The target was a type II toxin-antitoxin system VapC family toxin from bacteria.

Its sequence: MRRPPASLERRVKVCIEANEPVAMSAVVYAEIRSGIAIAGNPQRHVESFGRLRAWLPVDDWTVEAAEAYTDICAALKPTGNLIGAMDMLIAAHALALGATLVTNNEKEFGRVPGLKVENWTK

The starting antibody Fv, numbered sequentially along each chain: VH: EVQLVQSGAEVKKPGESLKISCKGSGYHFKYEWMGWVRQMPGKGLEWMGVIYPFRSNTRYSPSFQGQVTISADKSISTAYLQWSSLKASDTAMYYCARTNESLSGGKTDLYMDVWGKGTTVTVSS VL: QSVLTQPPSASGTPGQRVTISCSGSSSNIGSNYVYWYQQLPGTAPKLFIYRDDERPSGVPDRFSGSKSGTSASLAISGLRSEDEADYYCAARESGGLHAVFGTGTKVTVL

Here is the predicted structure of the unmutated complex.
């Protein structure tokens, strides 16, 4: 579980296509919102998240994402290359959608076979 | 190593149905977009549409929407192009190609890096 | 209907530089990357230029792409007999989730 300000800004996004709105996974939503709640709901953070939510749709995590999750587990567990549990869910969501995952954690997500990863903070 | 193997040539009459195939190997078939391209005899290339086999979500060129069906069976790593009623104007070479979709600088790529050898379809009375 | 317009033919002698134009609109070339494909006679197309000006591994550096406004260009320097082929530009169309190919240019090596 990650709470740094960079992850709140651009850590994970699910991008659908050119000229389509970008979206956030419900798993990313949970990470960001729970981090704010754990910190005692600081007014600045609540307001910042509210602004993000006004512009960025949230995609529900689905049974199709759960199916993609099984493929990731099968690929990564035998090699000892597992990534964090929440990151696994995020990667599975992007794979199920056929979307590019936008993140600044390229090193971990780059280990997921078939996942398209970009870093928009470079 | 990455290969797209297309089904054999077809000779058909107008009004008949047809389903041609493209089998992918050597890569994660269900997690890569697959495109279809038509080339009529002596003519240029025409983009027909794409499919993401995992969810079977498709996109079609406006010229081909409702004229053909693109589908996939991810369990056997195979994509299909299908007509319910062929016309003489469907006579062409049909290519499948792996489309490596990605977002770069806010633009969607059109990156067709692996192609099948094509399936010739001849429709004549 | 969207179309990317190319000259139907271009020619040169070995060693010359040949350029192929690709004219589109703000909704395709103007807003999206341009790709170039080579098609040798009787074969499937092969990607030669992606994202306006990049070459895949294995494509000679004498092939180069460029874009200005709603037009793109493929240049072949040091023309060789093996470059005799059809060349197609391609781009996504904004507002639709589809792509278009150019009309094609047959390059002849004299």
């Amino acid at each position: 579980m990650r709470r740094p300000p960079a992850s709140l800004e651009r850590r994970v996004k699910v991008c659908i296509e050119a000229n389509e709105p970008v979206a956030m996974s419900a798993v990313v939503y949970a990470e960001i919102r729970s981090g704010i709640a754990i910190a005692g709901n600081p007014q600045r953070h609540v307001e910042s998240f509210g602004r993000l939510r006004a512009w960025l749709p949230v995609d529900d995590w689905t049974v199709e994402a759960a199916e993609a999750y099984t493929d990731i587990c099968a690929a990564l567990k035998p090699t000892g290359n597992l990534i964090g549990a929440m990151d696994m869910l995020i990667a599975a969501h992007a794979l199920a959608l056929g979307a590019t995952l936008v993140t600044n954690n390229e090193k971990e997500f780059g280990r997921v076979p078939g996942l398209k990863v970009e870093n928009w903070t470079k | 190593e990455v290969q797209l193997v297309q089904s054999g040539a077809e000779v058909k009459k107008p009004g008949e149905s047809l389903k041609i195939s493209c089998k992918g190997s050597g890569y994660h078939f269900k997690y890569e977009w697959m495109g279809w391209v038509r080339q009529m005899p002596g003519k240029g290339l025409e983009w027909m549409g794409v499919i993401y086999p995992f969810r079977s979500n498709t996109r079609y060129s406006p010229s081909f929407q409702g004229q053909v069906t693109i589908s996939a069976d991810k369990s056997i790593s195979t994509a299909y192009l299908q007509w319910s009623s062929l016309k003489a104007s469907d006579t062409a070479m049909y290519y499948c190609a792996r489309t490596n979709e990605s977002l770069s600088g806010g633009k969607t790529d059109l990156y067709m890096d692996v192609w099948g050898k094509g399936t010739t379809v001849t429709v004549s009375s | 209907q969207s179309v990317l317009t190319q000259p139907p033919s271009a020619s040169g002698t070995p060693g010359q530089r040949v350029t192929i134009s690709c004219s589109g609109s703000s909704s395709n070339i103007g807003s999206n990357y341009v790709y170039w494909y080579q098609q040798l006679p009787g074969t499937a197309p092969k990607l030669f230029i992606y994202r306006d000006d990049e070459r895949p591994s294995g494509v000679p550096d004498r092939f180069s792409g460029s874009k200005s406004g709603t037009s793109a260009s493929l240049a072949i320097s040091g023309l060789r007999s093996e470059d005799e082929a059809d060349y197609y530009c391609a781009a996504r169309e904004s507002g639709g989730l589809h792509a278009v190919f150019g009309t094609g240019t047959k390059v002849t090596v004299l």

Every structure and binding outcome here was predicted by computer, and none was measured.

## Step 1: Heavy S102P and L103I

With heavy S102P and L103I, predicted binding weakened. Both original residues, in CDR-H3, only brushed target E118, so their contacts offered little explanation, and the variant had no reliable pose. Proline and a beta-branched isoleucine may have constrained the loop. The starting design remained the parent, our best design so far.

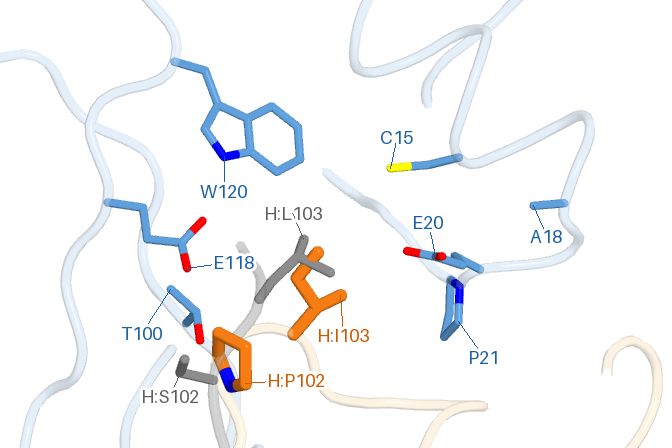
Heavy S102P and L103I near target T100, E118 and W120, with old side chains gray, new ones orange and target residues blue. Here and below, any dashes link polar atoms that lie close in one sampled model; the discussion ignores those that don't recur across predictions.

## Step 2: Heavy Y31M and Y52F

Heavy Y31M and Y52F made predicted binding much weaker. Consider what those tyrosines had been doing. Heavy Y31, in CDR-H1, lay against target A68, D71 and L95 and hydrogen-bonded to that aspartate. Heavy Y52, in CDR-H2, rested on target L97 and G98 and hydrogen-bonded to the backbone of target L95. The variant lacked both hydroxyls and could not be placed with confidence, but either swap could have been responsible.

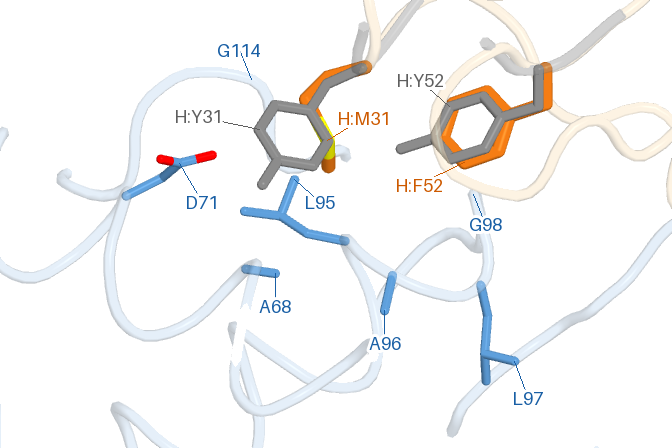
Heavy Y31M and Y52F, laid onto the parent's pose, beside target A68, D71, L95, L97 and G98.

## Step 3: Heavy Y52D

Modelled binding with heavy Y52D worsened sharply, and here we had a swap on its own. No convincing pose emerged. Aspartate was probably too short to reach the target's L95 backbone or cover its L97 and G98, and a charge would be costly to bury there.

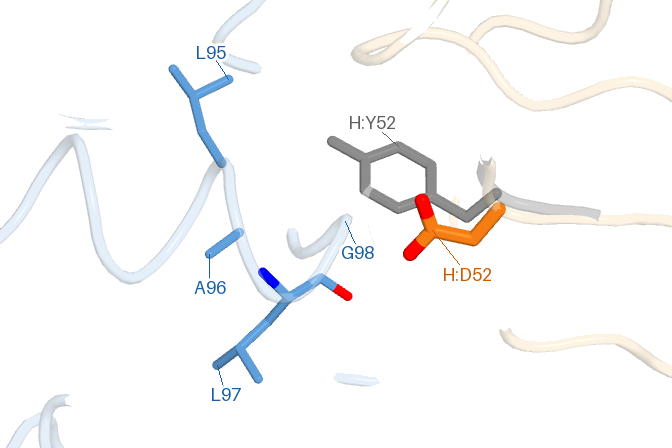
Heavy Y52D, overlaid on the parent's pose, beside target L95 through G98.

## Step 4: Heavy Y31F and light S94M

With heavy Y31F and light S94M, computed binding weakened, and the pose became uncertain. Phenylalanine kept the ring but lacked the hydroxyl, making the hydrogen bond to target D71 a natural suspect. Light S94, in CDR-L3, had only grazed target N19, though a larger methionine there could also have contributed.

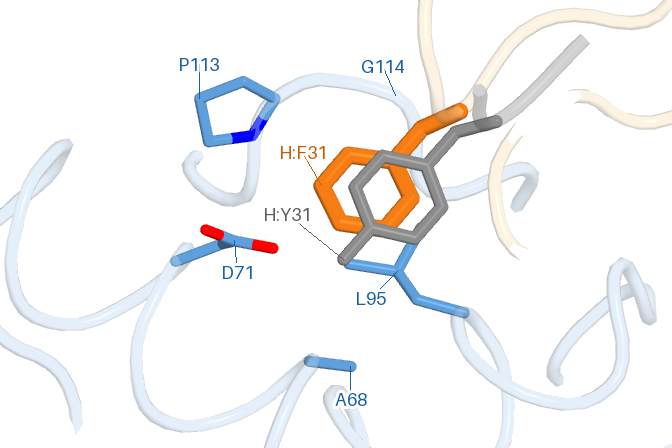
Heavy Y31F beside target A68, D71 and L95.

## Step 5: Heavy F54N

Heavy F54N made predicted binding far weaker. This CDR-H2 phenylalanine had nestled against target E64, E67, A68 and A96, all in helices. Those glutamates might suggest a polar partner, but their carbon stems and the alanines can offer a nonpolar surface. Asparagine presumably covered it poorly, although there was no dependable pose to check.

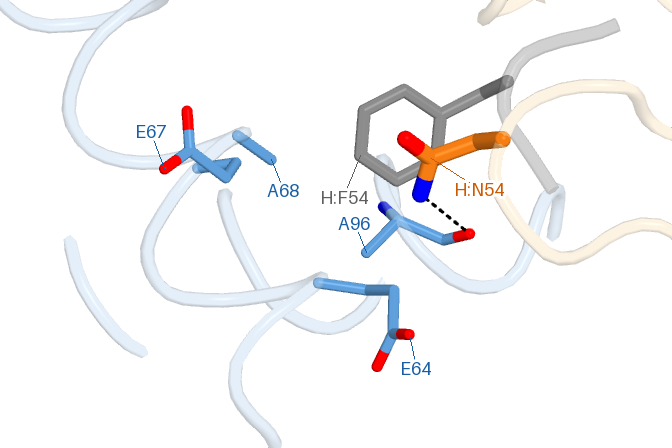
Heavy F54N among target E64, E67, A68 and A96.

## Step 6: Heavy E101V and S104V

Predicted binding with heavy E101V and S104V improved. The valines themselves touched little: heavy 101 went from skimming target T100 and K116 to skimming only the lysine, and heavy 104 stayed at the fringe of target E118.

But the pose shifted. Heavy S102 settled against target K116, heavy L103 against target I16, and light L97 against target A18, while heavy W33 lost its hydrogen bond to the target's G98 backbone. So the benefit of these CDR-H3 swaps was probably indirect. Both went into the new parent.

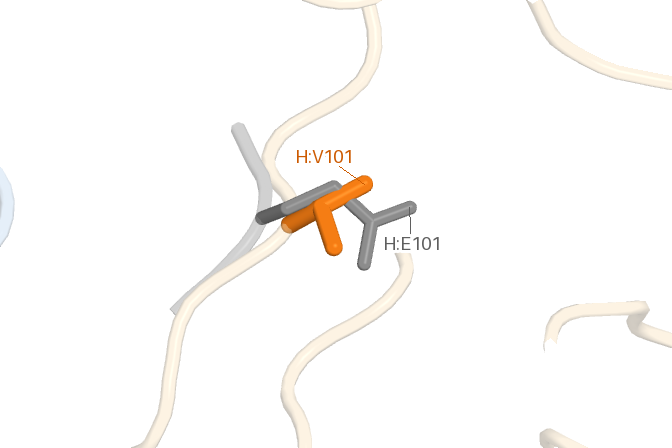
Heavy E101V, with no target residue near enough to be drawn.

## Step 7: Heavy Y52L and L103N

With heavy Y52L and L103N, modelled binding weakened greatly, leaving no trustworthy pose. Leucine's side chain could not reproduce the tyrosine's hydrogen bond to target L95. Heavy L103, meanwhile, had been lying against target I16, T100 and W120, its backbone bonded to the threonine, and asparagine seemed a poor match for that largely hydrophobic patch. Either loss could have mattered.

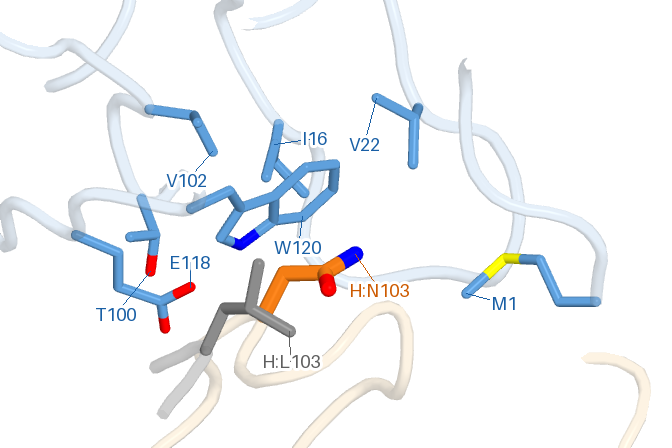
Heavy L103N near target I16, T100 and W120.

## Step 8: Heavy H28W

Heavy H28W made predicted binding stronger. The histidine, in CDR-H1, had scarcely reached target P113, whereas tryptophan spread across target D71, L95 and P113. The larger ring plausibly extended the patch already held by heavy Y31. This swap alone earned the credit, and it joined the parent.

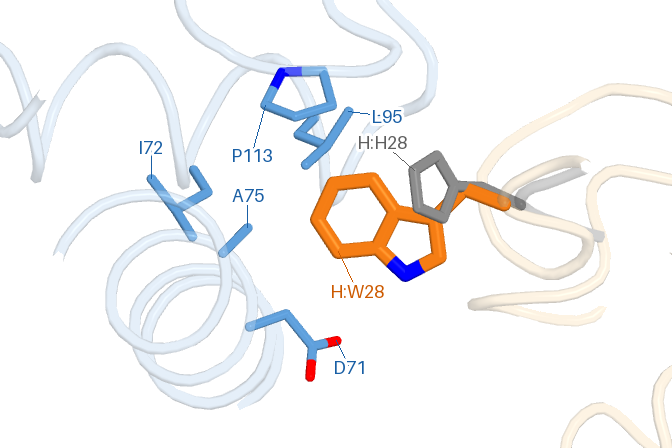
Heavy H28W beside target D71, L95 and P113.

## Step 9: Heavy K30W and T108H

Computed binding with heavy K30W and T108H held about level. At heavy 30, in CDR-H1, a salt bridge to target D71 became a hydrogen bond. At heavy 108, in CDR-H3, a glancing touch on target A18 became closer packing. A loss and a gain may have cancelled, or neither mattered much. The parent stayed.

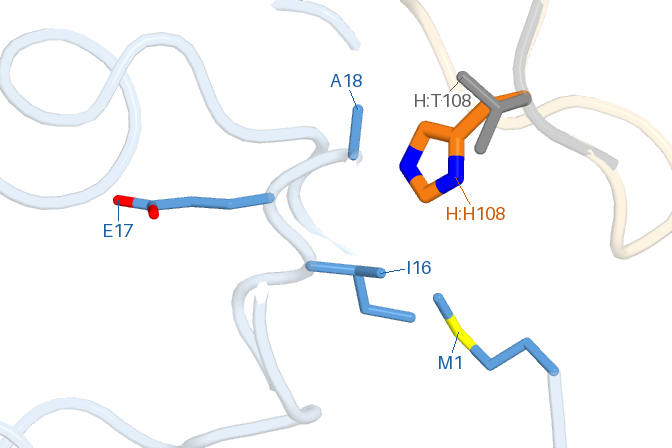
Heavy T108H near target I16, E17 and A18.

## Step 10: Heavy E32K and R59Y

With heavy E32K and R59Y, predicted binding held roughly steady. That may surprise you, because heavy 32, in CDR-H1, traded a salt bridge with target K116 for a like charge beside it. Heavy 59, in CDR-H2, went from marginal contact with target N19 to resting against it. Perhaps that compensated, or perhaps water screened the charges. Neither swap was kept.

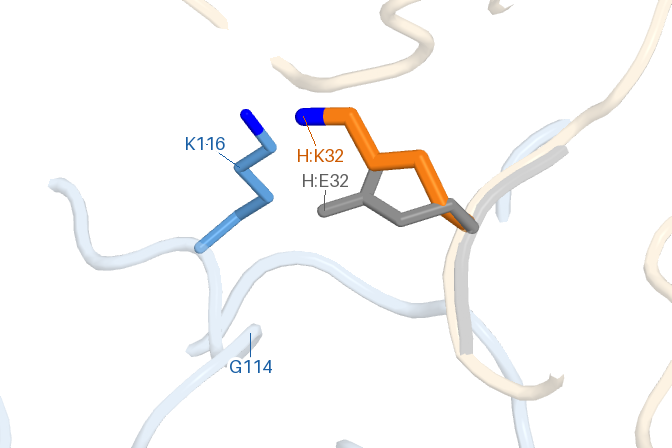
Heavy E32K beside target G114 and K116.

## Step 11: Heavy R55V and G106R

Heavy R55V and G106R made modelled binding stronger. In CDR-H2, valine gave up the arginine's contacts with target A96 and L97 and met target E64 instead. In CDR-H3, where glycine had hardly touched target E118, arginine lay against target R3 and W120, and its backbone hydrogen-bonded to that glutamate.

Notice that this brought positive charges close together. The added packing may have outweighed the repulsion, but the swaps were never separated. Both were carried forward.

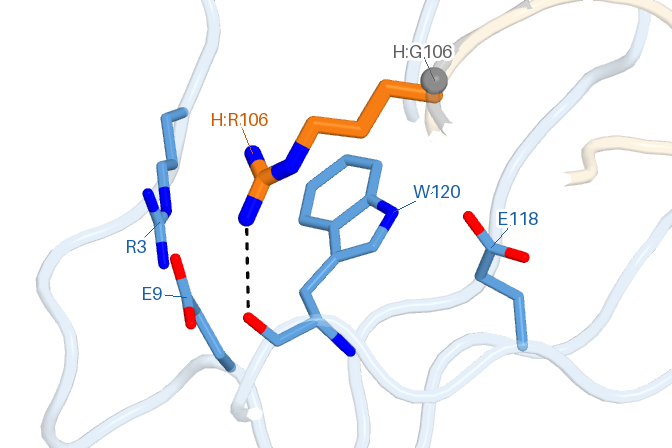
Heavy G106R among target R3, E9, E118 and W120.

## Step 12: Heavy Y52V and T108H

Predicted binding with heavy Y52V and T108H worsened severely, and the complex had no well-defined pose. Heavy T108 had only brushed target E20, and histidine there had been tolerated alongside another swap in step 9. Suspicion therefore fell on valine, which lacked both the tyrosine's ring for target L97 and G98 and its hydroxyl for the target's L95 backbone.

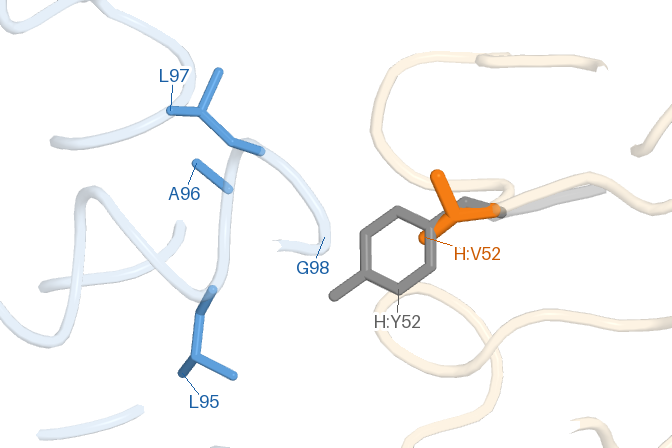
Heavy Y52V beside target L95 through G98.

## Step 13: Heavy R106Y

With heavy R106Y, computed binding stayed about the same. Tyrosine preserved the packing against target R3 and W120, while both the charge conflict and the backbone hydrogen bond to target E118 disappeared. This suggested that covering the surface mattered more than carrying a charge. The parent kept its arginine.

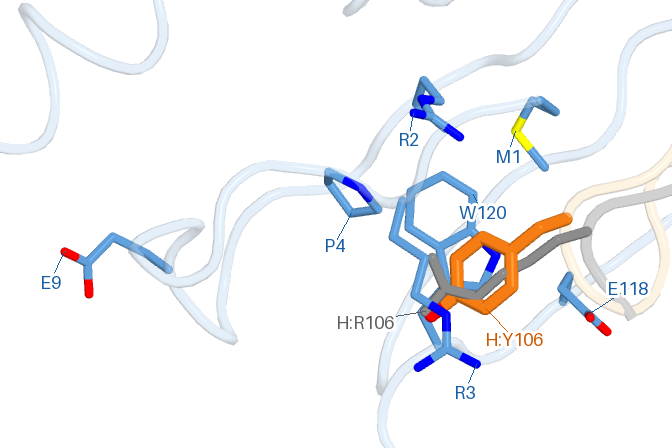
Heavy R106Y near target R3, E118 and W120.

## Step 14: Heavy Y31G and V55L

Heavy Y31G and V55L made predicted binding much weaker. Glycine kept no stable contact where tyrosine had engaged target A68, D71 and L95, and nearby heavy W28 lost its hold on target P113. Leucine at heavy 55 retained target E64 and actually added target A96 and L97, so the missing tyrosine was the likelier cause. The parent was unchanged.

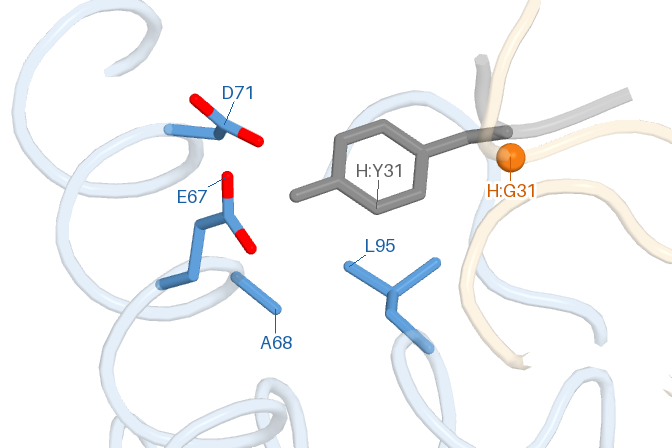
Heavy Y31G beside target E67, A68, D71 and L95.

## Step 15: Heavy R106K and light G96S

Modelled binding with heavy R106K and light G96S essentially held. Lysine stayed against target W120 and kept a like charge near target R3, but lost the packing on that arginine and the backbone bond to target E118. Light 96, in CDR-L3 and previously without a lasting contact, gained a backbone hydrogen bond to target N19, and heavy T108 settled onto target A18. These changes may have balanced out, and neither swap was retained.

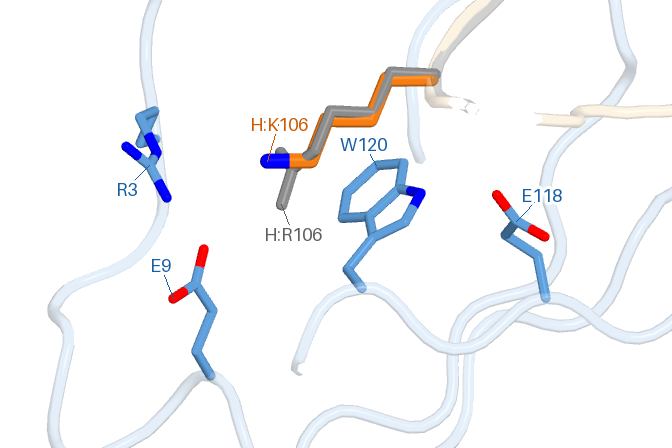
Heavy R106K near target R3, E118 and W120.

## What the predictions favored

The best design was the parent from step 11, carrying heavy H28W, R55V, E101V, S104V and G106R. Its predicted binding was far better than the start's, with moderate confidence in the modelled interface.

Its sequence: VH: EVQLVQSGAEVKKPGESLKISCKGSGYWFKYEWMGWVRQMPGKGLEWMGVIYPFVSNTRYSPSFQGQVTISADKSISTAYLQWSSLKASDTAMYYCARTNVSLVGRKTDLYMDVWGKGTTVTVSS VL: QSVLTQPPSASGTPGQRVTISCSGSSSNIGSNYVYWYQQLPGTAPKLFIYRDDERPSGVPDRFSGSKSGTSASLAISGLRSEDEADYYCAARESGGLHAVFGTGTKVTVL

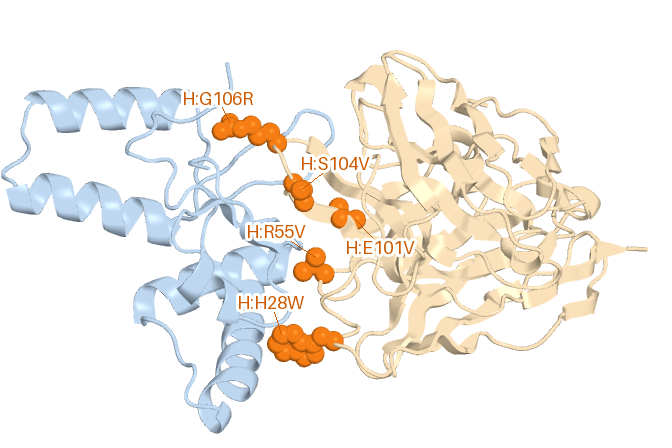
The whole final complex, with the target pale blue, the binder pale orange and side chains that differ from the start as orange spheres.

So what did this target want? Above all, the predictions favored aromatic side chains against its helices and the adjoining loops. That meant tyrosine at heavy 31, with a hydrogen bond to target D71; tyrosine at heavy 52, with one to the target's L95 backbone; and phenylalanine at heavy 54, over target E64, E67, A68 and A96. Tryptophan at heavy 28 extended that coverage to target P113.

In CDR-H3, they favored valines at heavy 101 and 104, tested only together, with leucine retained at heavy 103 against target T100 and W120. A large side chain at heavy 106, introduced alongside valine at heavy 55, also reached target W120, and arginine, tyrosine and possibly lysine served similarly. The salt bridges from heavy K30 and E32 appeared more negotiable, at least in paired swaps.

What the predictions argued against was proline at heavy 102 combined with isoleucine at heavy 103 and, most clearly, replacing heavy Y31, Y52 or F54. Every variant that altered one of those aromatics was predicted to bind more weakly.